# Fitting a minibinder to a DUF4265 protein

The target is a DUF4265 domain-containing protein from Betaproteobacteria, and the sequence used here may be just one domain of it.

Target sequence: MQNRTPISIADLEVALEWSSSGQPYESQAFIDRTTGELHLQSMHGELGELLPPDLEDSSQYIAMPHKNDLDLGRQLVFDFADSESPHMADEVRRIFREKGAYGRFKVLLERTGELQKWYEFENAATQKALLQWAEDNGFQVEGGNAN

The site is largely helical. On one side are the target's E13, V14, E17 and W18, with nearby loops carrying S21, H44 and L47. On the other are G100, Y102, K106, Y119, E122 and N123. A helical minibinder of 94 residues meets this surface with its second and third helices.

Starting binder: SIAEKFLEGLESIGNDEGSELYMRLLYVQLEKLIRRIEEEDDEDDEDEADEIINQIERVAYRMKRHIKKDNGDDDAEEFESKFKDALKEIKSLR

Every structure and binding outcome below comes from computer prediction, not measurement. Each trial alters the best design so far, which at first is the starting binder.

## 1. D50G/V59F

If D50G/V59F is the only difference, does predicted binding stay the same? No, it falls sharply.

The binder's D50, on helix 3, rests against the target's G100 and Y102 and hydrogen-bonds to the backbone of A101, Y102 and G103. Glycine keeps none of this and also tends to loosen helices. F59 touches the target's E17, as valine did. Losing the aspartate is a plausible cause, though the changes are not separated.

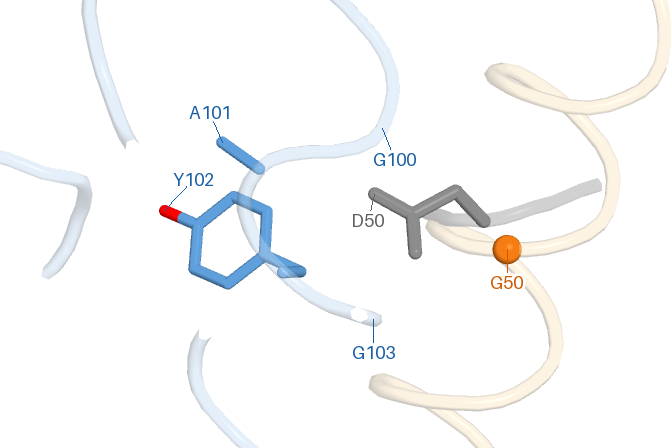
D50G beside the target's G100, A101, Y102 and G103, with the old side chain gray, the new one orange and target residues blue. Only one of the repeated predictions is pictured each time, with dashes for its possible hydrogen bonds; the discussion ignores those that don't recur across predictions.

## 2. N54I/R58Y

What is the net effect of N54I/R58Y on modelled binding? A large loss.

On helix 3, N54 lies against the target's Y102, while R58 forms salt bridges with its E17 and E122. A bulky, neutral tyrosine cannot pair with those acids. The variant has no reliable predicted placement on the target, however, so its contacts cannot tell us which change does the damage.

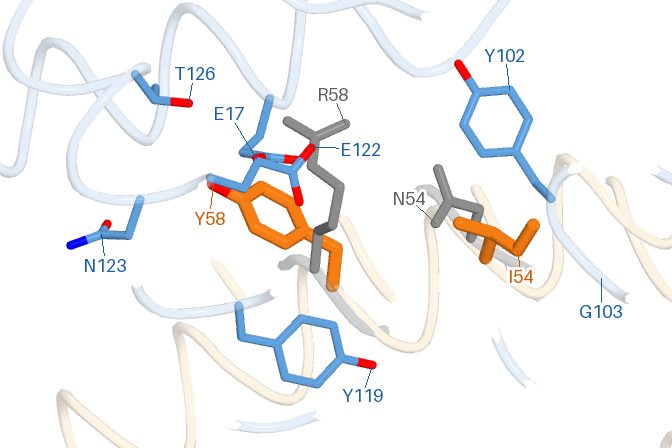
N54I/R58Y near the target's E17, Y102 and E122.

## 3. D50L/H66F

True or false: D50L/H66F weakens predicted binding. True, and by a lot.

Leucine is roughly the size of aspartate, but its side chain cannot accept hydrogen bonds, and L50 makes no lasting contact. The binder's E51 and N54 also slip off the target's Y102. H66 only grazed the target's A10, and F66 finds no partner. Two poor variants now share the loss of D50, suggesting that it anchors helix 3.

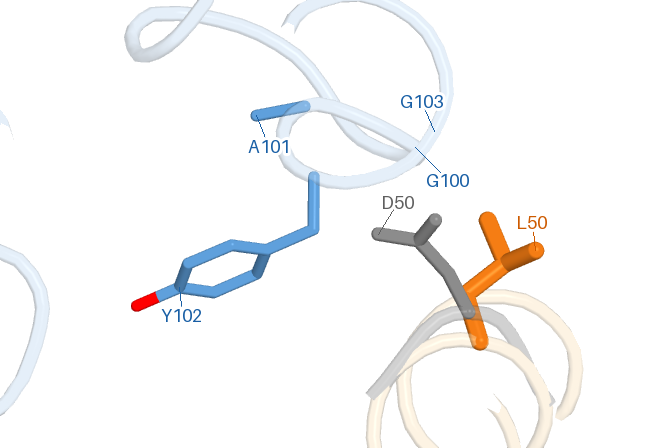
D50L beside the target's G100, A101, Y102 and G103.

## 4. R62G

Should we expect R62G to bind worse than the best design so far? Yes, far worse.

The binder's R62 forms salt bridges with the target's E17 and E122 and hydrogen-bonds to its T126. With glycine there, the complex no longer settles into a convincing arrangement. This change removes charge, bulk and helix-forming tendency at once, and any of them could matter.

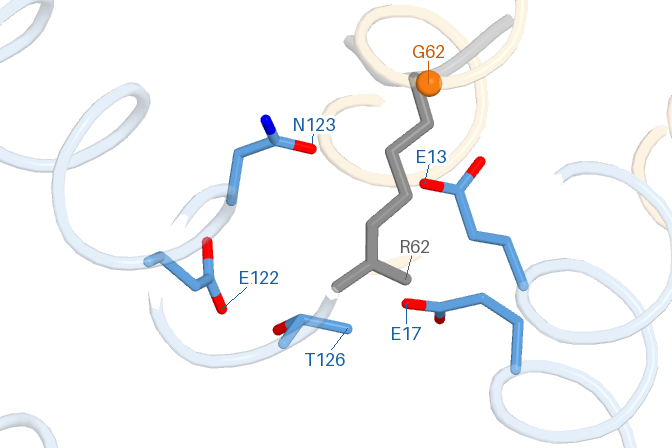
R62G near the target's E17, E122 and T126.

## 5. Y22S/N54I

Would predicted binding hold steady with Y22S/N54I? No, it would drop.

Y22, on helix 2, covers the target's V14 and hydrogen-bonds to its E13. The much shorter serine only brushes V14. I54 still lies against the target's Y102, but the binder's D47 and D50 lose their hold on G100. Either the uncovered greasy patch or the disturbed loop contacts could explain the drop.

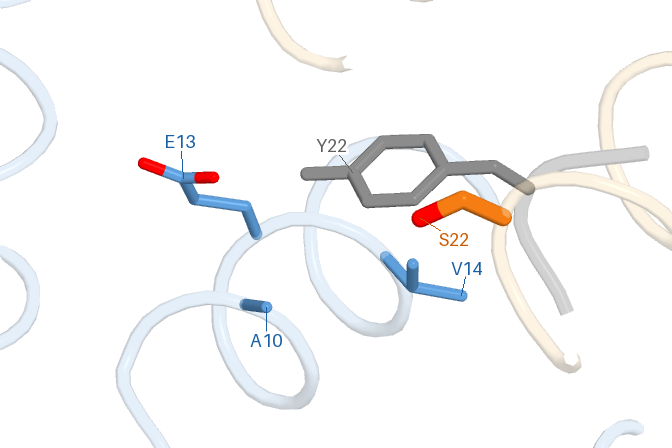
Y22S beside the target's A10, E13 and V14.

## 6. Y61K/R65Q

Where does Y61K/R65Q leave modelled binding overall? Lower than before.

The ring of the binder's Y61 lies across the target's Y119 and N123. Lysine, which is flexible and has no flat face, keeps only Y119. Further along helix 3, Q65 gives up the arginine's faint touch on N123. The missing ring seems the likelier cause, though neither change is tried alone.

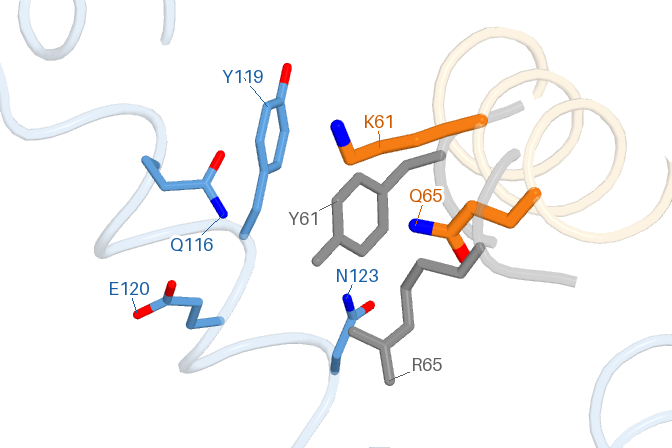
Y61K/R65Q near the target's Y119 and N123.

## 7. R62L

True or false: R62L is predicted to make a weaker binder. False, it makes a stronger one.

L62 gives up the arginine's salt bridges and leans on the target's E13. The binder's R65 now pairs with E13 and hydrogen-bonds to N123, while its N54 bonds to the target's K106. Set beside R62G, this suggests that position 62 needs a substantial, helix-friendly side chain more than a charge. R62L is carried forward.

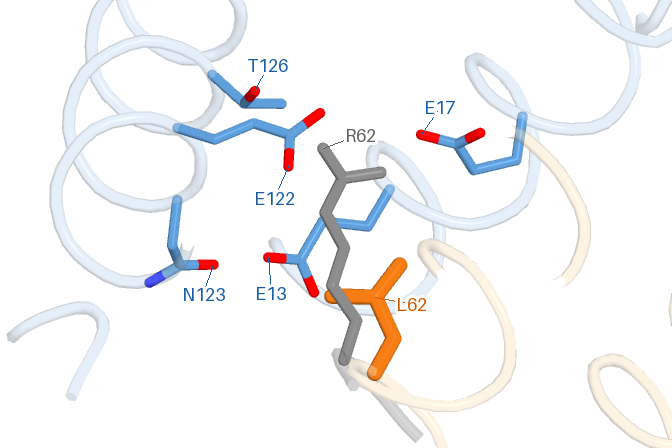
R62L near the target's E13, E17, E122 and T126.

## 8. E57D/Y61F

Is E57D/Y61F expected to bind worse than the best design so far? No, about the same.

The shorter D57 still forms a salt bridge with the target's K106, and F61 still covers its Y119 and N123. Each change preserves the main chemistry, an acid or a ring, so the tyrosine hydroxyl looks dispensable. Neither is kept.

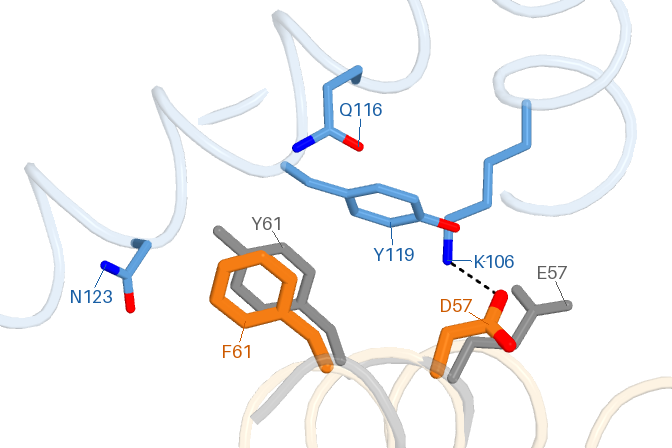
E57D/Y61F beside the target's K106, Y119 and N123.

## 9. E48Y

With E48Y as the sole change, does computed binding remain the same? Yes, roughly.

The binder's E48 has no persistent partner here, whereas tyrosine reaches the target's Q23. Meanwhile helix 2 trades contacts: its L25 leaves the target's E17 and W18 for L40. The gains and losses may simply cancel, and E48 stays.

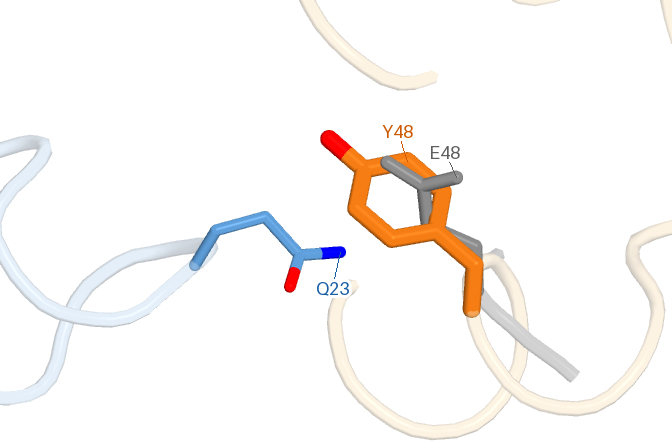
E48Y beside the target's Q23.

## 10. L30A/K32I

What does L30A/K32I do to predicted binding on balance? It brings a gain.

On helix 2, K32 hydrogen-bonds to the backbone of the target's S21. Isoleucine instead nestles against S21, G22 and H44. Around it, the binder's Q29 and R35 gain hydrogen bonds to S21 and H44, and its R24 pairs with the target's E49. Position 30 stays clear of the target with either residue, so a snugger fit at 32 is the likely, but unisolated, cause. Both changes are carried forward.

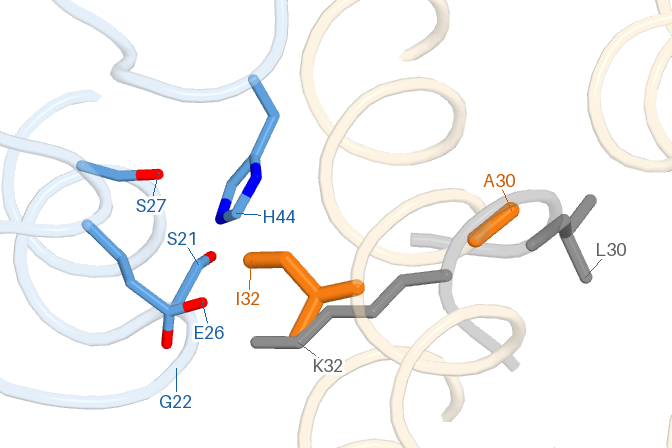
L30A/K32I near the target's S21, G22 and H44.

## 11. N54H/R58S

True or false: N54H/R58S lowers modelled binding. False, it hardly moves.

H54 keeps the asparagine's contacts with the target's Y102 and K106 and adds W118. S58 loses the salt bridge to the target's E17 but hydrogen-bonds to its E122. Arginine at 58 is therefore replaceable in this setting, perhaps because the histidine compensates. The pair is not kept.

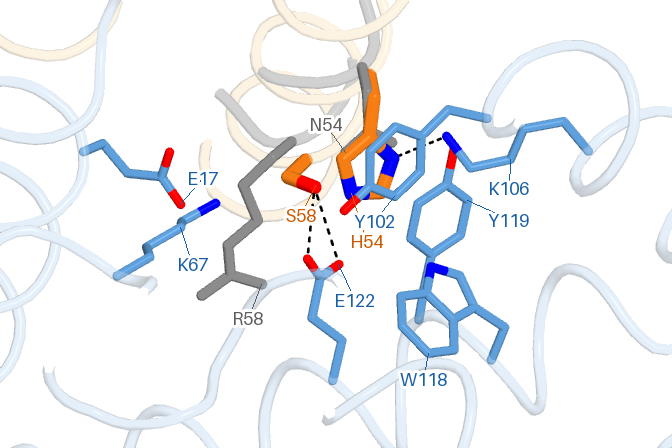
N54H/R58S near the target's E17, Y102, K106, W118 and E122.

## 12. R65T/H66L

Should R65T/H66L bind worse, according to the prediction? No, it is about level with the best design so far.

T65 drops the arginine's links to the target's E13 and N123, and position 66 has no regular partner before or after. The binder's R58 regains its salt bridge with the target's E122, which may offset the loss. Neither change is adopted.

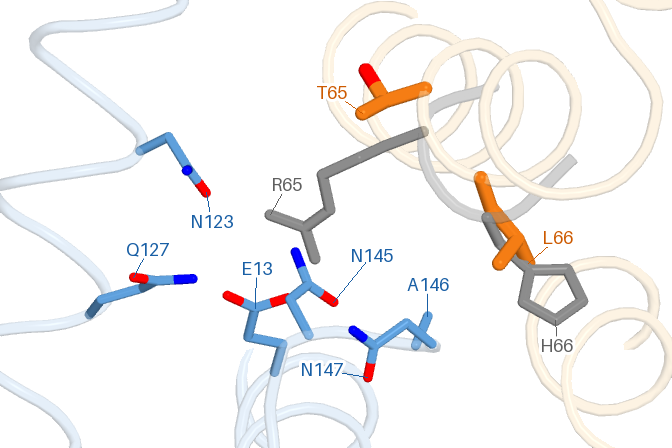
R65T/H66L near the target's E13, N123 and Q127.

## 13. V28L

If only V28L differs, is predicted binding unchanged? Yes, essentially.

The binder's V28 sits against the target's W18. The longer leucine keeps that contact and reaches the target's L47 too. Both side chains seem to suit this hydrophobic patch, and the extra reach brings no clear benefit. Valine stays.

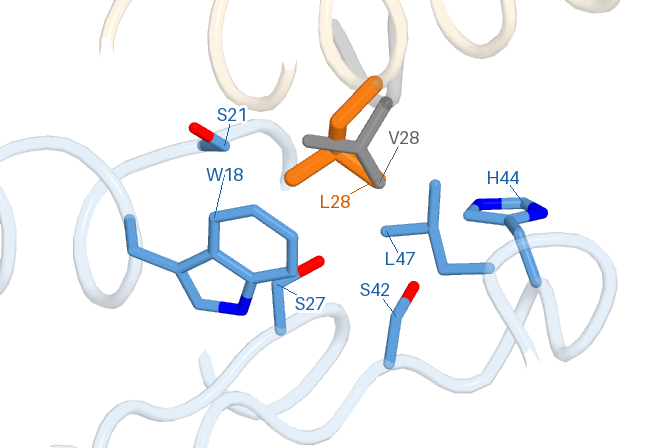
V28L beside the target's W18 and L47.

## 14. E57D/D74E

What is the net effect of E57D/D74E on computed binding? Next to none.

D57 again holds the salt bridge with the target's K106, suggesting that the lysine can meet an acid of either length. Position 74, on the binder's fourth helix, does not engage the target with either residue. The best design so far stands.

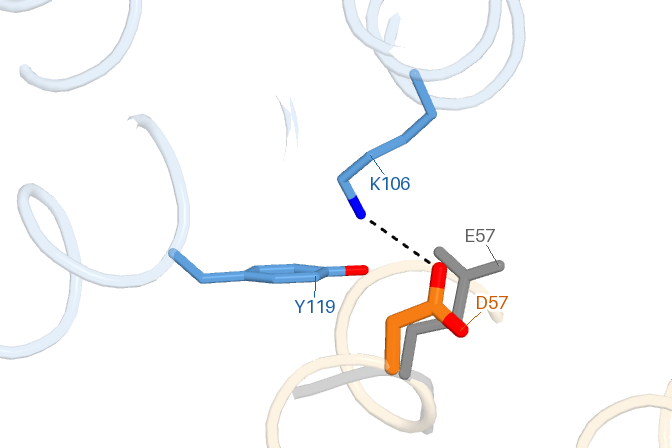
E57D beside the target's K106 and Y119.

## 15. Q29R/I32F

True or false: Q29R/I32F makes for weaker predicted binding. True.

R29 still hydrogen-bonds to the target's S21, through its backbone. F32, however, loses the isoleucine's seat on S21, G22 and H44 and only skims M43. The binder's R35 and R24 also let go of the target's H44 and E49. The ring may be too bulky for this spot, though R29 could share the blame.

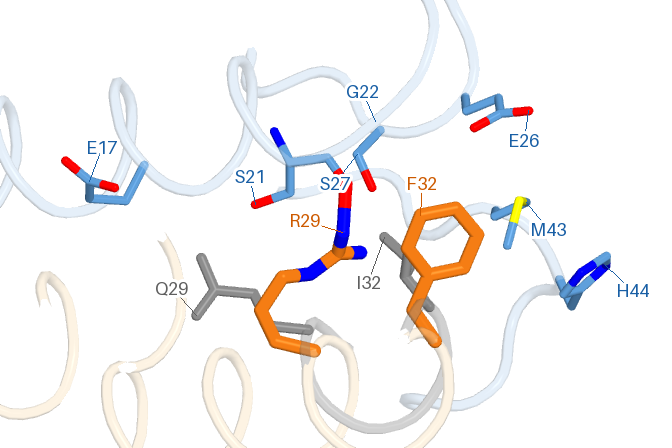
Q29R/I32F near the target's S21, G22, M43 and H44.

## 16. E51I/V59A

Should we expect E51I/V59A to bind worse than the best design so far? No, it should bind better.

I51 lies against the target's Y102 as glutamate did, but offers the ring a wholly nonpolar surface. A59 gives up valine's contact with the target's E17, though alanine is the better helix former. Either could help, and with no new contact appearing, the reason stays uncertain. Both changes are carried forward.

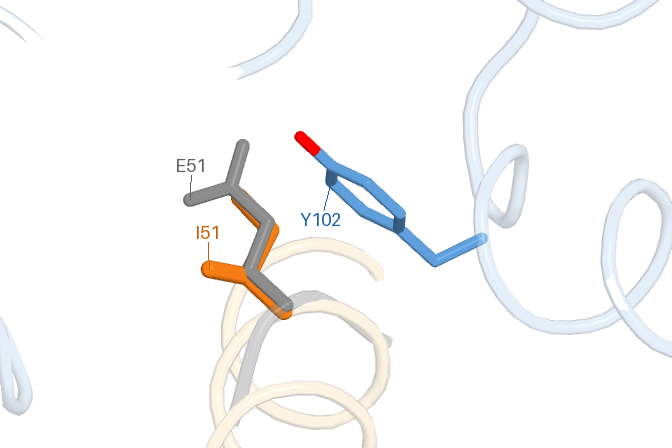
E51I beside the target's Y102.

## 17. Y27A/N54H

Does modelled binding stay put with Y27A/N54H? Yes, more or less.

A27 loses the tyrosine's contact with the target's L47. H54 remains on the target's Y102 but lacks the asparagine's hydrogen bond to K106. The binder's L25 and E57 pick up packing against the target's V14 and K106, respectively, perhaps making up the difference. Neither change is kept.

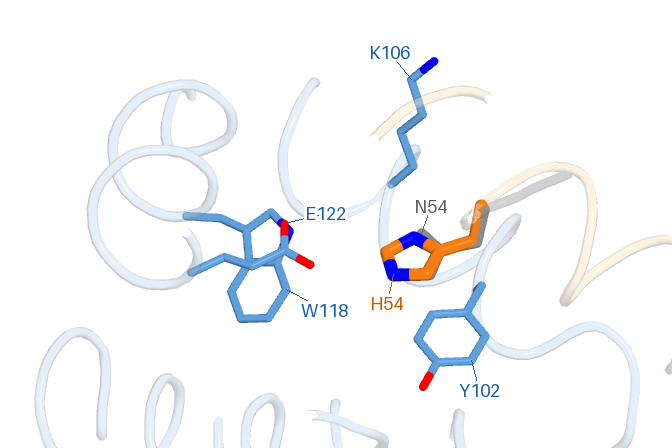
N54H near the target's Y102, K106, W118 and E122.

## The resulting design

The best design overall carries L30A/K32I/E51I/V59A/R62L. It is predicted to bind far better than the starting binder, and its interface is modelled with confidence.

Final binder: SIAEKFLEGLESIGNDEGSELYMRLLYVQAEILIRRIEEEDDEDDEDEADIIINQIERAAYLMKRHIKKDNGDDDAEEFESKFKDALKEIKSLR

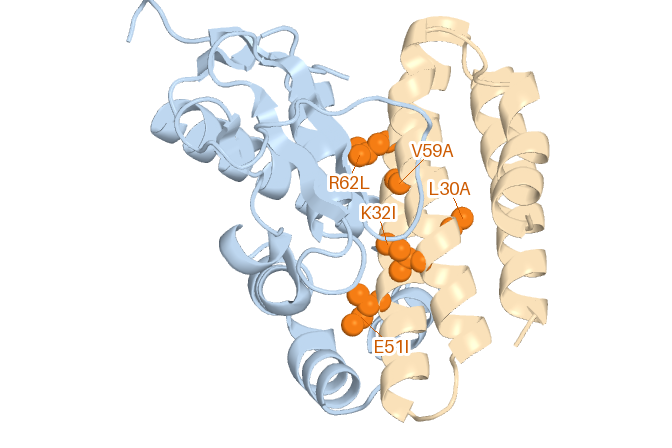
The whole final complex, with the target pale blue, the binder pale orange and side chains that differ from the start as orange spheres.

## What this target wants

Along the binder's helix 3, the predictions favor aspartate at 50, where it can hydrogen-bond to the target's A101–G103 backbone. Beside it, the target's Y102 accepts isoleucine at 51 and asparagine or histidine at 54. Either acid at 57 pairs with the target's K106, and tyrosine or phenylalanine at 61 covers its Y119 and N123. Position 62 has the clearest single-change evidence: leucine is favored over arginine, even with target acids nearby. Alanine suits 59, at least alongside I51. The arginines at 58 and 65 form salt bridges but appear negotiable.

Along helix 2, the predictions favor keeping Y22 over the target's V14, valine or leucine at 28 against its W18, and isoleucine at 32 against its S21 and G22.

The clearest thing to avoid is glycine at 62. Glycine or leucine at 50, serine at 22, phenylalanine at 32, tyrosine at 58 and lysine at 61 are also suspect, though each appears only alongside another change. Extra contacts at 28 or 48 bring no clear predicted gain, so a well-fitting side chain seems to matter more than one that simply touches more of the target.